The surface covered by this antibody Fv was a patch of short helical stretches and connecting loops, where charged side chains lay among aromatic and aliphatic ones. It belonged to a CdiI immunity protein domain-containing protein from Chloroflexota. Every structure and every effect on binding described here was computed, and none was measured.

Target sequence: MDATLTKIQNLERIYIGGFGDDFMDRALDKLMAQQRSEDEISLRVLQADLAELEQRYGIRSDEFAQRYRQGGVGDAADFVEWNALYRMYTKVQNRLSLLQG

Starting Fv: VH: DVQLQESGPSLVKPSQTLSLTCSVTGDSITNGFWSWIRKFPGNRLEYMGYVINKGVTYYNPSLKSRISITRDTSKNQYYLDLNSVTTEDTATYYCANYGGEYWGQGTLVTVSA VL: DIVLTQSPATLSVTPGNSVSLSCRASQSVDDFLHWYQQKSHESPRLLIKYASERVSGIPSRFRGRGRGTRFRLSINSVETEDFGMYFCQQSQYLPHTFGGGTKLEIK

Modelled complex:
């Protein structure tokens, strides 16, 4: 991670210094577009899984997660899985928002 | 199709325990969060608490020392016990699922000497 | 406990006109605000969940909006079956709390 962040910082310096080119531009565009596409697919799958649990139990996932964190719902296997799916969903949603901004 | 029905006495004397039953049909009570809510004269609603699978409960702190919500999965029923009632506990009592999609018809309980 | 203040307490309307009911929370409840209708001698009926999500089977003339501390329920072209009590309820914090209600009555 530190090494990758250093590479990103070096790319910034390259562009600020005027050394960027069409190849680098296209490579970055392709990488960002691919990551955005993968996150959009993952988000749809996670939304479908969450929707099934929400219908089964009659509670929206973010409300469930609050009760889970507070210890108000116990630790049945379905609930452990539901909390894990919701945490993954929020992570993907946050990353997708960064890719758009 | 999920249906809920309250049953129990309509008259309870002060200091006694108010006990109500909610019978659920069309779904297993292990598949939801099940609540008790009451409506006082004058249209004030109070959320009393809930029970979920494995018997985990939440109680409104205003009632915590007096309230118990339990269930019997073999009968697909859950229960309200409210101890040491006073005339201020006179209300229409509802059972409902947590999300409020399904409600019983309500049962008026009067607390009177 | 979160206090929900509904206004007006009573709203008189001629059928066919549109109305808007207000619910204000004493602190932010995000979008965990739900709207119920209760007619005489009936149980509460959920209309809108999570501020703006209309429940299946609820007519499209009912519309909810808001987030945080200020919420509204709109009824476009009120019909005679719409008269009764309307309550907001928050589920962000335990205990859940209800507003004092707005009575919608014929003018």
């Amino acid at each position: 991670m530190d090494a990758t962040l250093t590479k990103i910082q070096n790319l910034e310096r390259i562009y600020i210094g005027g050394f960027g080119d069409d190849f680098m531009d296209r490579a970055l565009d392709k990488l960002m577009a691919q990551q955005r596409s993968e996150d959009e697919i993952s988000l749809r799958v996670l939304q479908a899984d969450l929707a099934e649990l929400e219908q089964r139990y009659g509670i929206r996932s973010d409300e469930f997660a609050q009760r889970y964190r507070q210890g108000g719902v116990g630790d049945a296997a379905d609930f452990v899985e539901w909390n894990a799916l919701y945490r993954m969903y929020t992570k993907v949603q946050n990353r997708l928002s960064l890719l758009q901004g | 199709d999920v249906q809920l029905q309250e049953s129990g006495p309509s008259l309870v004397k002060p200091s006694q325990t108010l006990s109500l039953t909610c019978s659920v049909t069309g779904d297993s009570i292990t598949n939801g969060f099940w609540s008790w809510i009451r409506k006082f004269p004058g249209n004030r609603l109070e959320y009393m608490g809930y029970v979920i699978n494995k018997g985990v409960t939440y109680y409104n702190p205003s009632l915590k020392s007096r309230i118990s919500i339990t269930r019997d999965t073999s009968k697909n029923q859950y229960y309200l016990d409210l101890n040491s009632v006073t005339t201020e506990d006179t209300a229409t009592y509802y059972c409902a699922n947590y999300g409020g999609e399904y409600w019983g018809q309500g049962t008026l309980v009067t607390v009177s000497a | 406990d979160i206090v929900l203040t509904q206004s007006p307490a009573t709203l008189s309307v001629t059928p066919g006109n549109s109305v808007s009911l207000s619910c204000r929370a004493s602190q932010s409840v995000d979008d965990f605000l739900h709207w119920y209708q209760q007619k005489s001698h009936e149980s509460p009926r959920l209309l809108i969940k999570y501020a703006s999500e209309r429940v299946s089977g609820i007519p499209s003339r009912f519309r909810g909006r808001g987030r945080g501390t200020r919420f509204r329920l709109s009824i476009n072209s009120v019909e005679t079956e719409d008269f009764g009590m309307y309550f907001c309820q928050q589920s962000q914090y335990l205990p859940h709390t209800f507003g004092g209600g707005t009575k919608l009555e014929i003018k």

Numbering ran sequentially along each chain, without an antibody scheme. Binder residues are marked VH or VL, and unmarked residues are the target's. In the starting model, VH Phe33 and CDR-H2 covered Tyr57, Val73 and Phe79, while CDR-H3 and the VL loops faced Arg60, Asp62, Glu63 and Arg67. Each mutant was made from the best design so far, called the reference, and compared with it.

VL Q92F, in CDR-L3, was predicted to bind tighter than the starting Fv. The glutamine had only grazed Gln66 and Arg67. The phenylalanine lay against Gln66, and its backbone formed hydrogen bonds with both residues. Since a phenyl ring has no polar group to offer, it probably helped by settling the loop against the target helix. This mutant became the reference.

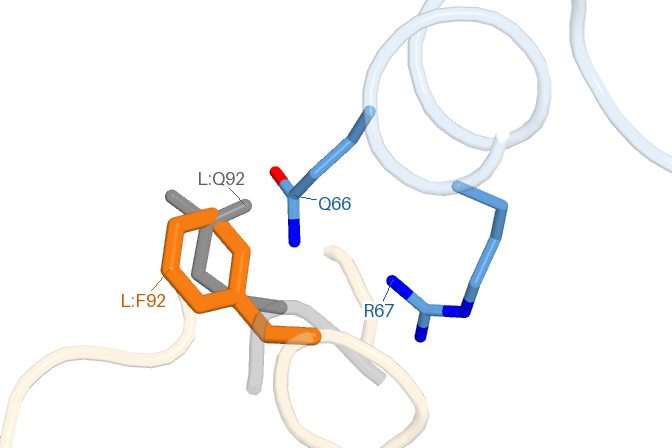
VL Q92F is shown beside Gln66 and Arg67, with the old side chain in gray, the new one in orange and target residues in blue. Throughout, dashed lines are the polar contacts of just the one model drawn; a bond that most other predictions lack is treated as absent in the text.

Benchmarked against that reference, VH Y50E ranked higher for predicted binding. This CDR-H2 tyrosine had been making only glancing contact with Arg67 and Gly72, whereas the glutamate formed a salt bridge with Arg67. The arginine gave up its hydrogen bonds to VH Tyr98 and the backbone of VL Ser91, and VH Phe33 came off Val73, but the charge pair apparently outweighed those losses. The mutation was carried forward.

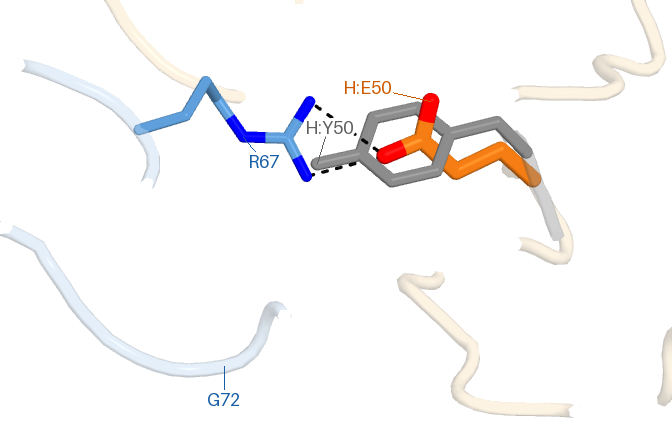
VH Y50E is shown with the target's Arg67 and Gly72.

VH I52T, placed in the reference, shifted predicted binding sharply for the worse. The isoleucine, also in CDR-H2, had rested on Val73 and Phe79. With threonine, the Fv could not be placed reliably on the target, so there were no new contacts to read. A smaller, more polar side chain was presumably a poor partner for two hydrophobic residues, and the isoleucine stayed.

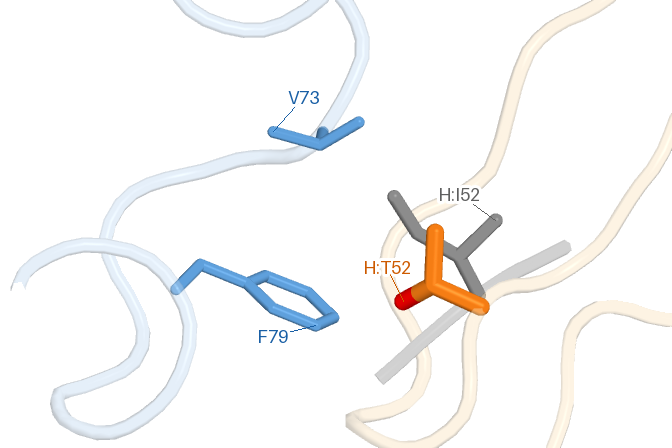
VH I52T is shown with the target's Val73 and Phe79.

With VH Y98R in CDR-H3, the modelled Fv engaged the target far worse than the reference did. The tyrosine had packed against Ile59 and Glu63 and hydrogen-bonded to the latter. Arginine might have seemed a natural partner for Glu63, yet it kept only the Ile59 contact and brought its positive charge close to Arg67. VH Phe33 also lost contact with Phe64. Repulsion and lost contacts probably both contributed.

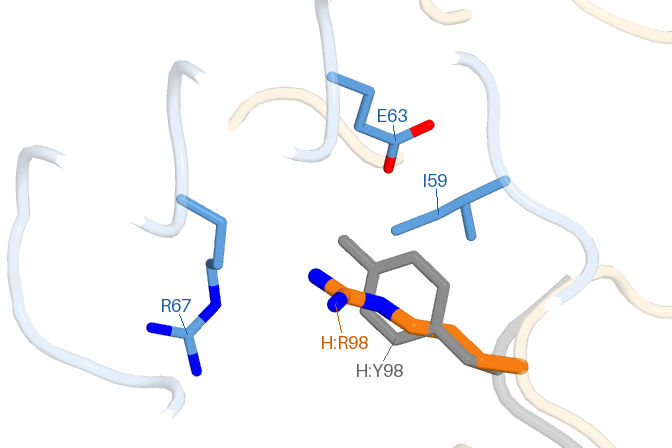
VH Y98R is shown among the target's Ile59, Glu63 and Arg67.

The VL S91E mutant was predicted to bind much more weakly than the reference. This CDR-L3 serine had hydrogen-bonded to Glu63, and the mutation replaced that bond with two neighboring negative charges, the likely cause of the drop. New contacts appeared elsewhere, including a salt bridge from VL Glu53 to Arg60, but they did not compensate.

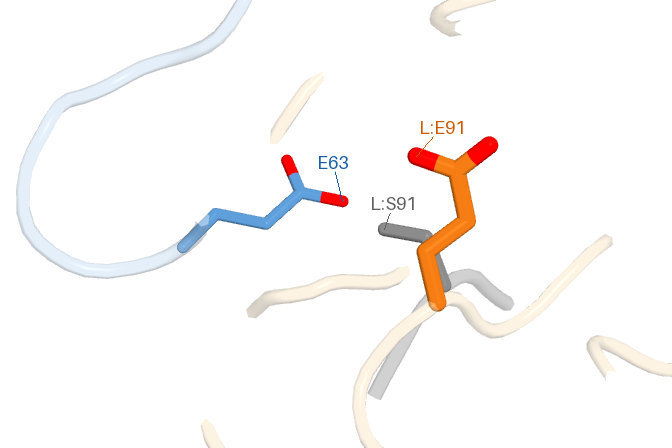
VL S91E is shown next to the target's Glu63.

VL S91H, at the same position, ranked about level with the reference for predicted binding. Histidine preserved the hydrogen bond to Glu63 and also leaned on that residue, while VH Tyr98 regained its bond to Arg67. The site evidently had room for a larger side chain, which suggested that the glutamate's trouble had been its charge. With no clear gain, the serine was retained.

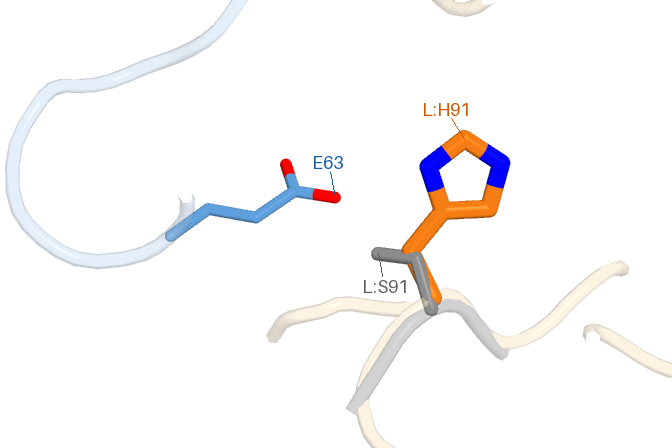
VL S91H is shown next to the target's Glu63.

Introducing VL Y50D into CDR-L2 caused a large unfavorable shift in computed binding. The tyrosine had done several jobs, packing against Arg60 and Glu63 while hydrogen-bonding to the Arg60 backbone and to Glu63. The mutant gave no trustworthy model of the complex. Aspartate was probably too short to reproduce those contacts, and its charge may have been unwelcome near Glu63.

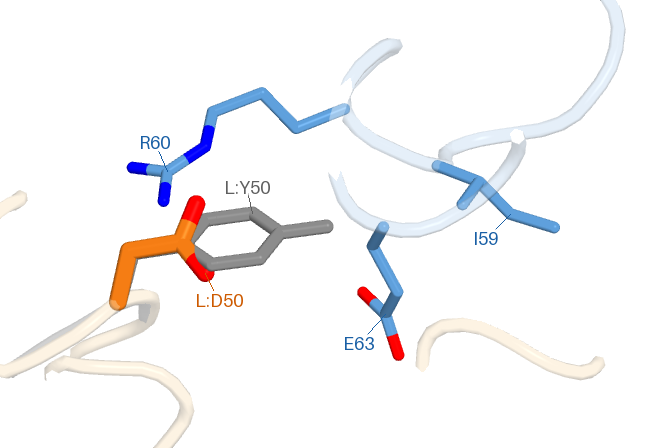
VL Y50D is shown with Ile59, Arg60 and Glu63, the mutant overlaid on the reference's pose.

With VH E50D in place, the target was predicted to be held less well than by the reference. Aspartate still formed the salt bridge to Arg67, but its CDR-H2 neighbors let go: VH Asn53 left Ala76, VH Lys54 lost its salt bridge to Asp75, and VH Val56 left Val73. Extra packing by VH Phe33 and VH Tyr98 did not make up the difference. Reaching the arginine with a side chain one carbon shorter may have pulled the loop out of position.

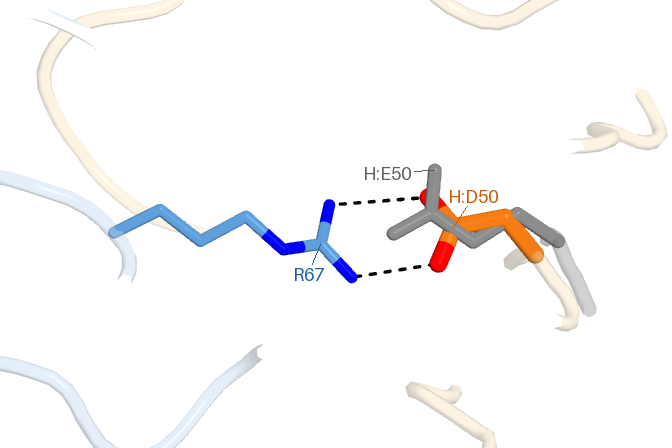
VH E50D is shown facing the target's Arg67.

VH G32V, in CDR-H1, gave far weaker predicted binding than the reference. Glycine had just brushed Tyr57, and valine did little more with Arg56 and Tyr57, so the direct contacts did not explain the result. Nearby, however, VH Phe33 lost Phe64 and VH Ile52 lost Phe79. A branched side chain may have disturbed a loop shape that glycine allowed.

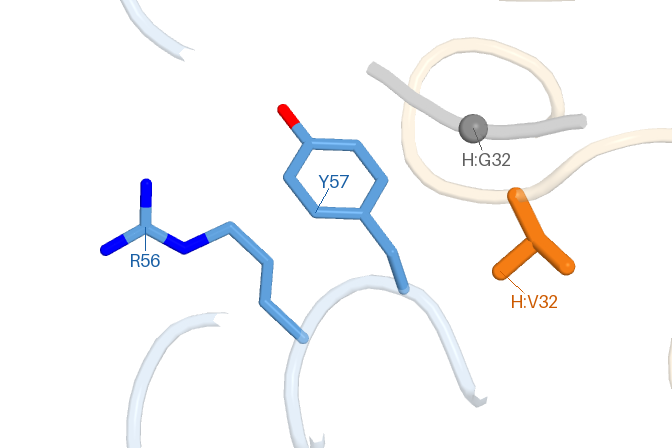
VH G32V is shown near the target's Arg56 and Tyr57.

Set against the reference, VL F32L ranked about equally for computed binding. The CDR-L1 phenylalanine had covered Asp62 and Glu63, while leucine covered only Glu63, and the backbone of VL Phe92 picked up a hydrogen bond to Gln70. The aromatic ring therefore seemed dispensable here, although the reference kept it.

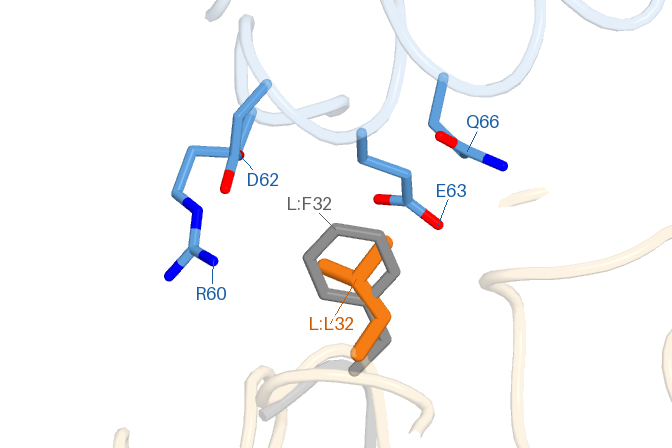
VL F32L is shown with the target's Arg60, Asp62, Glu63 and Gln66.

VH G100L, placed in CDR-H3, shifted predicted binding favorably. Glycine had made no consistent contact with the target, but leucine reached Tyr57, plausibly burying more of that ring under a nonpolar side chain. Across the interface, VL Phe32 gained packing against Gln66 and the VL Phe92 backbone bonded to Gln70. The mutation joined VL Q92F and VH Y50E in the new reference.

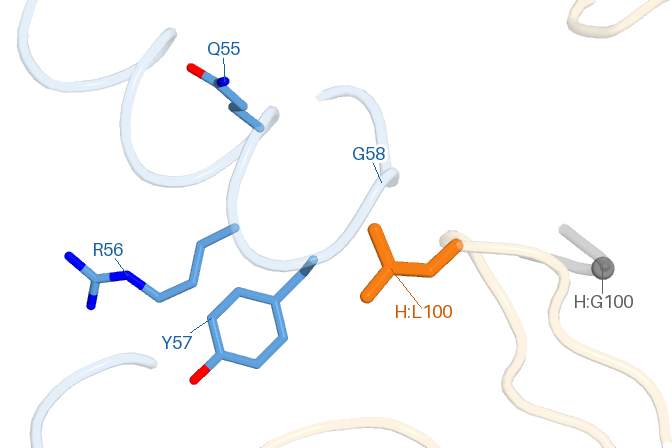
VH G100L is shown with Gln55, Arg56, Tyr57 and Gly58, the previous binder overlaid on the new pose.

With VL F92H, the modelled target was engaged about as well as by this reference. Phenylalanine had packed against Gln66 and made backbone hydrogen bonds to Gln66 and Gln70. Histidine kept only the backbone bond to Gln66 but added a side-chain bond to it, and VL Phe32 drew away from that residue. A polar contact could apparently stand in for packing. The reference was unchanged.

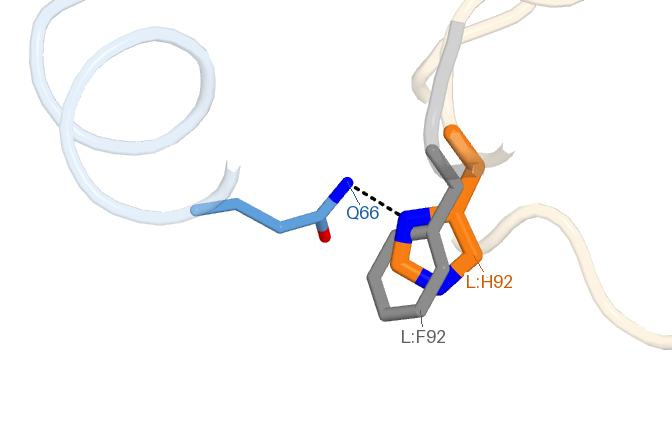
VL F92H is shown beside the target's Gln66.

The VH E50Q mutant was expected to bind far more weakly than the reference, and its position on the target was uncertain. Glutamine is nearly the same size and shape as glutamate, but it cannot form the salt bridge with Arg67. Together with the aspartate mutant, this suggested that the position needed a negative charge above all, and sufficient reach as well.

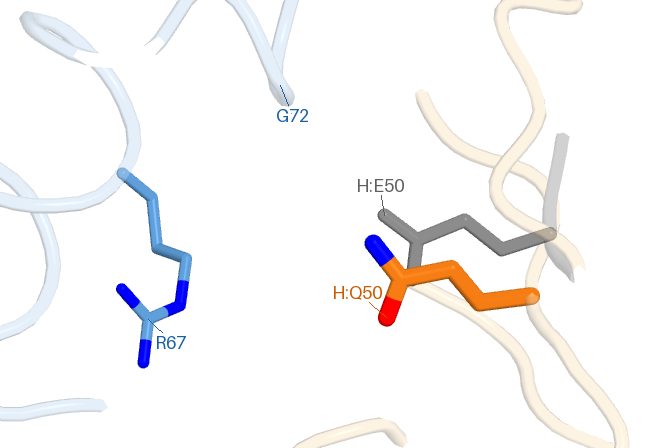
VH E50Q is shown with the target's Arg67 and Gly72.

VL Y50S ranked far below the reference for predicted binding. No dependable arrangement of the complex emerged once the tyrosine's packing and hydrogen bonds at Arg60 and Glu63 were removed. Because serine is neutral, repulsion was not needed to produce a large loss here. A hydroxyl without the ring to carry it seemed insufficient.

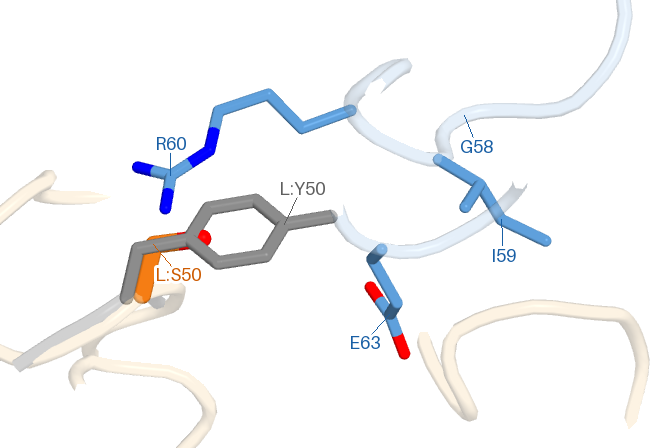
VL Y50S is shown with Gly58, Ile59, Arg60 and Glu63, the mutant overlaid on the reference's pose.

Putting VH L100Y into the reference moved computed binding in the unfavorable direction. Leucine had sat against Tyr57, whereas the tyrosine found no stable contact with the target, and VH Phe33 lost its hold on Phe64. The larger, flatter side chain probably could not fit where leucine did, so leucine remained.

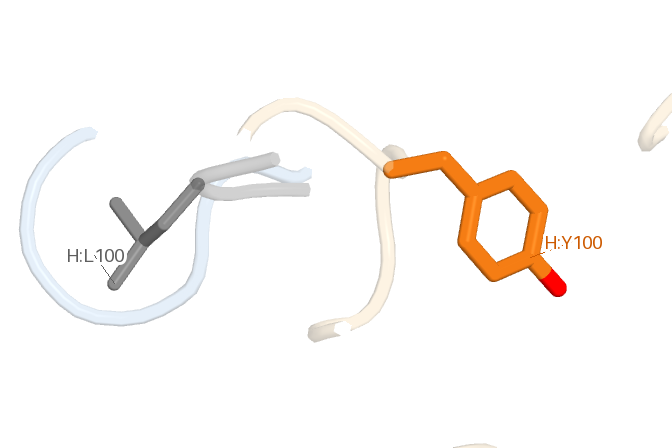
VH L100Y is shown with the previous binder overlaid on the new pose and no target residue near enough to draw.

With VL Y50R in place, predicted engagement of the target was far worse than with the reference. The complex could not be modelled with confidence, leaving no clear replacement for the tyrosine's contacts with Arg60 and Glu63. Arginine offered length and a possible partner for Glu63, but may also have been repelled by Arg60. Acidic, neutral and basic replacements had all fared badly, which pointed to the loss of the tyrosine itself as the shared cause.

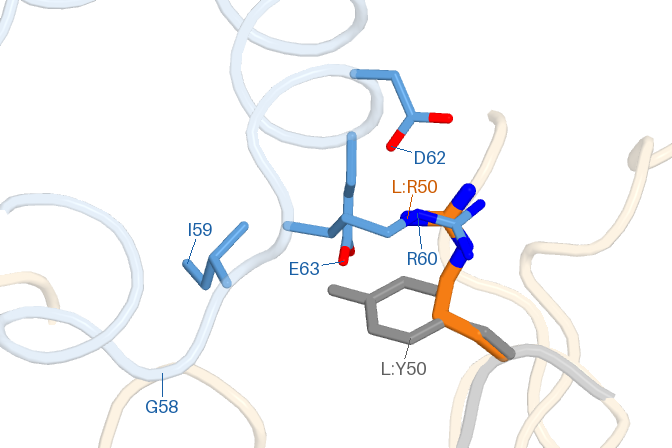
VL Y50R is shown with Arg60, Asp62, Glu63 and their neighbors, the mutant overlaid on the reference's pose.

The VL F92L mutant and the reference were predicted to bind about the same. Leucine still lay against Gln66, although the backbone hydrogen bonds to Gln66 and Gln70 disappeared, as did the contact between VL Phe32 and Gln66. Those bonds thus appeared optional. What phenylalanine, histidine and leucine shared was a definite contact with Gln66, which the original glutamine had lacked. Phenylalanine was kept.

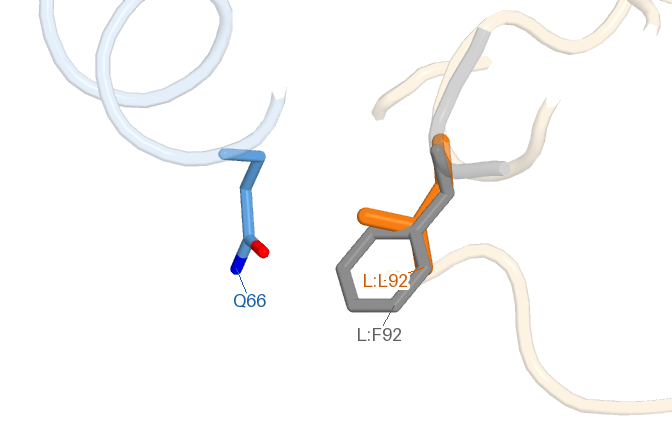
VL F92L is shown beside the target's Gln66.

Compared with the reference, VH N31R ranked about the same for predicted binding. The CDR-H1 asparagine had rested on Tyr57. Arginine kept that contact, added packing against Arg56 and formed a salt bridge with Asp78, but it also placed its charge near that of Arg56. Attraction and repulsion may have roughly cancelled, and the mutation was not adopted.

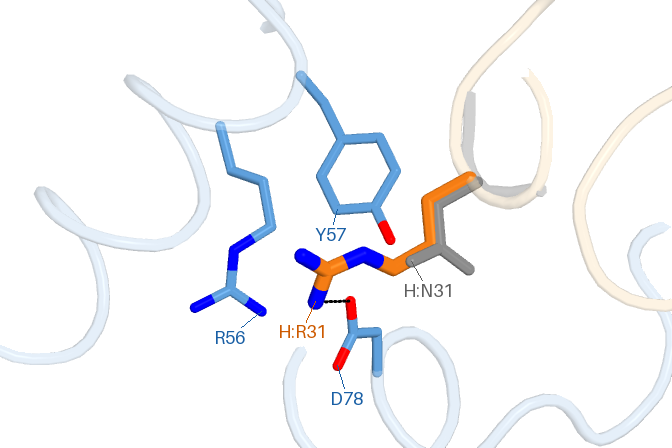
VH N31R is shown among the target's Arg56, Tyr57 and Asp78.

The best design overall carried VL Q92F, VH Y50E and VH G100L. It ranked far above the starting Fv for predicted binding, and its interface was modelled with confidence.

Final Fv: VH: DVQLQESGPSLVKPSQTLSLTCSVTGDSITNGFWSWIRKFPGNRLEYMGEVINKGVTYYNPSLKSRISITRDTSKNQYYLDLNSVTTEDTATYYCANYGLEYWGQGTLVTVSA VL: DIVLTQSPATLSVTPGNSVSLSCRASQSVDDFLHWYQQKSHESPRLLIKYASERVSGIPSRFRGRGRGTRFRLSINSVETEDFGMYFCQQSFYLPHTFGGGTKLEIK

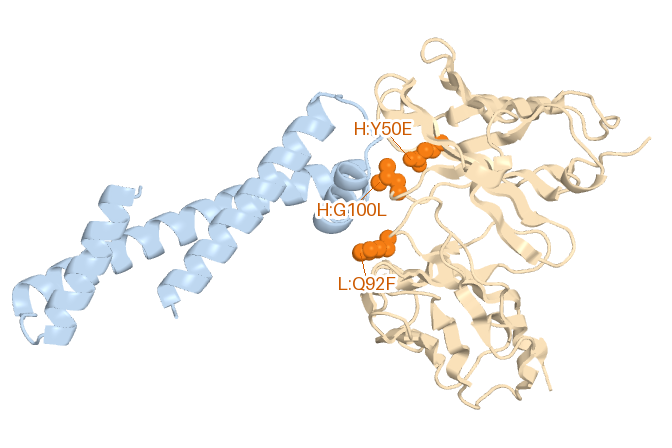
The whole final complex is shown with the target in pale blue, the binder in pale orange and the side chains that differ from the start as orange spheres.

On the charged side of this surface, the predictions favored a glutamate at VH 50 to pair with Arg67, and tyrosines at VL 50 and VH 98 to combine packing with hydrogen bonds around Glu63. On the hydrophobic side, they favored isoleucine at VH 52 against Val73 and Phe79, leucine at VH 100 against Tyr57, and glycine at VH 32 beside the extensively packed VH Phe33. Other positions allowed more choice: VL 92 took phenylalanine, histidine or leucine against Gln66, VL 91 took serine or histidine as a partner for Glu63, VL 32 tolerated leucine, and VH 31 tolerated arginine. The predictions argued against an acid at VL 91 beside Glu63, an arginine at VH 98 beside Arg67, and shortening or neutralizing VH Glu50. They also disfavored replacing VL Tyr50, making VH 52 smaller and more polar, and adding bulk beyond glycine at VH 32 or leucine at VH 100.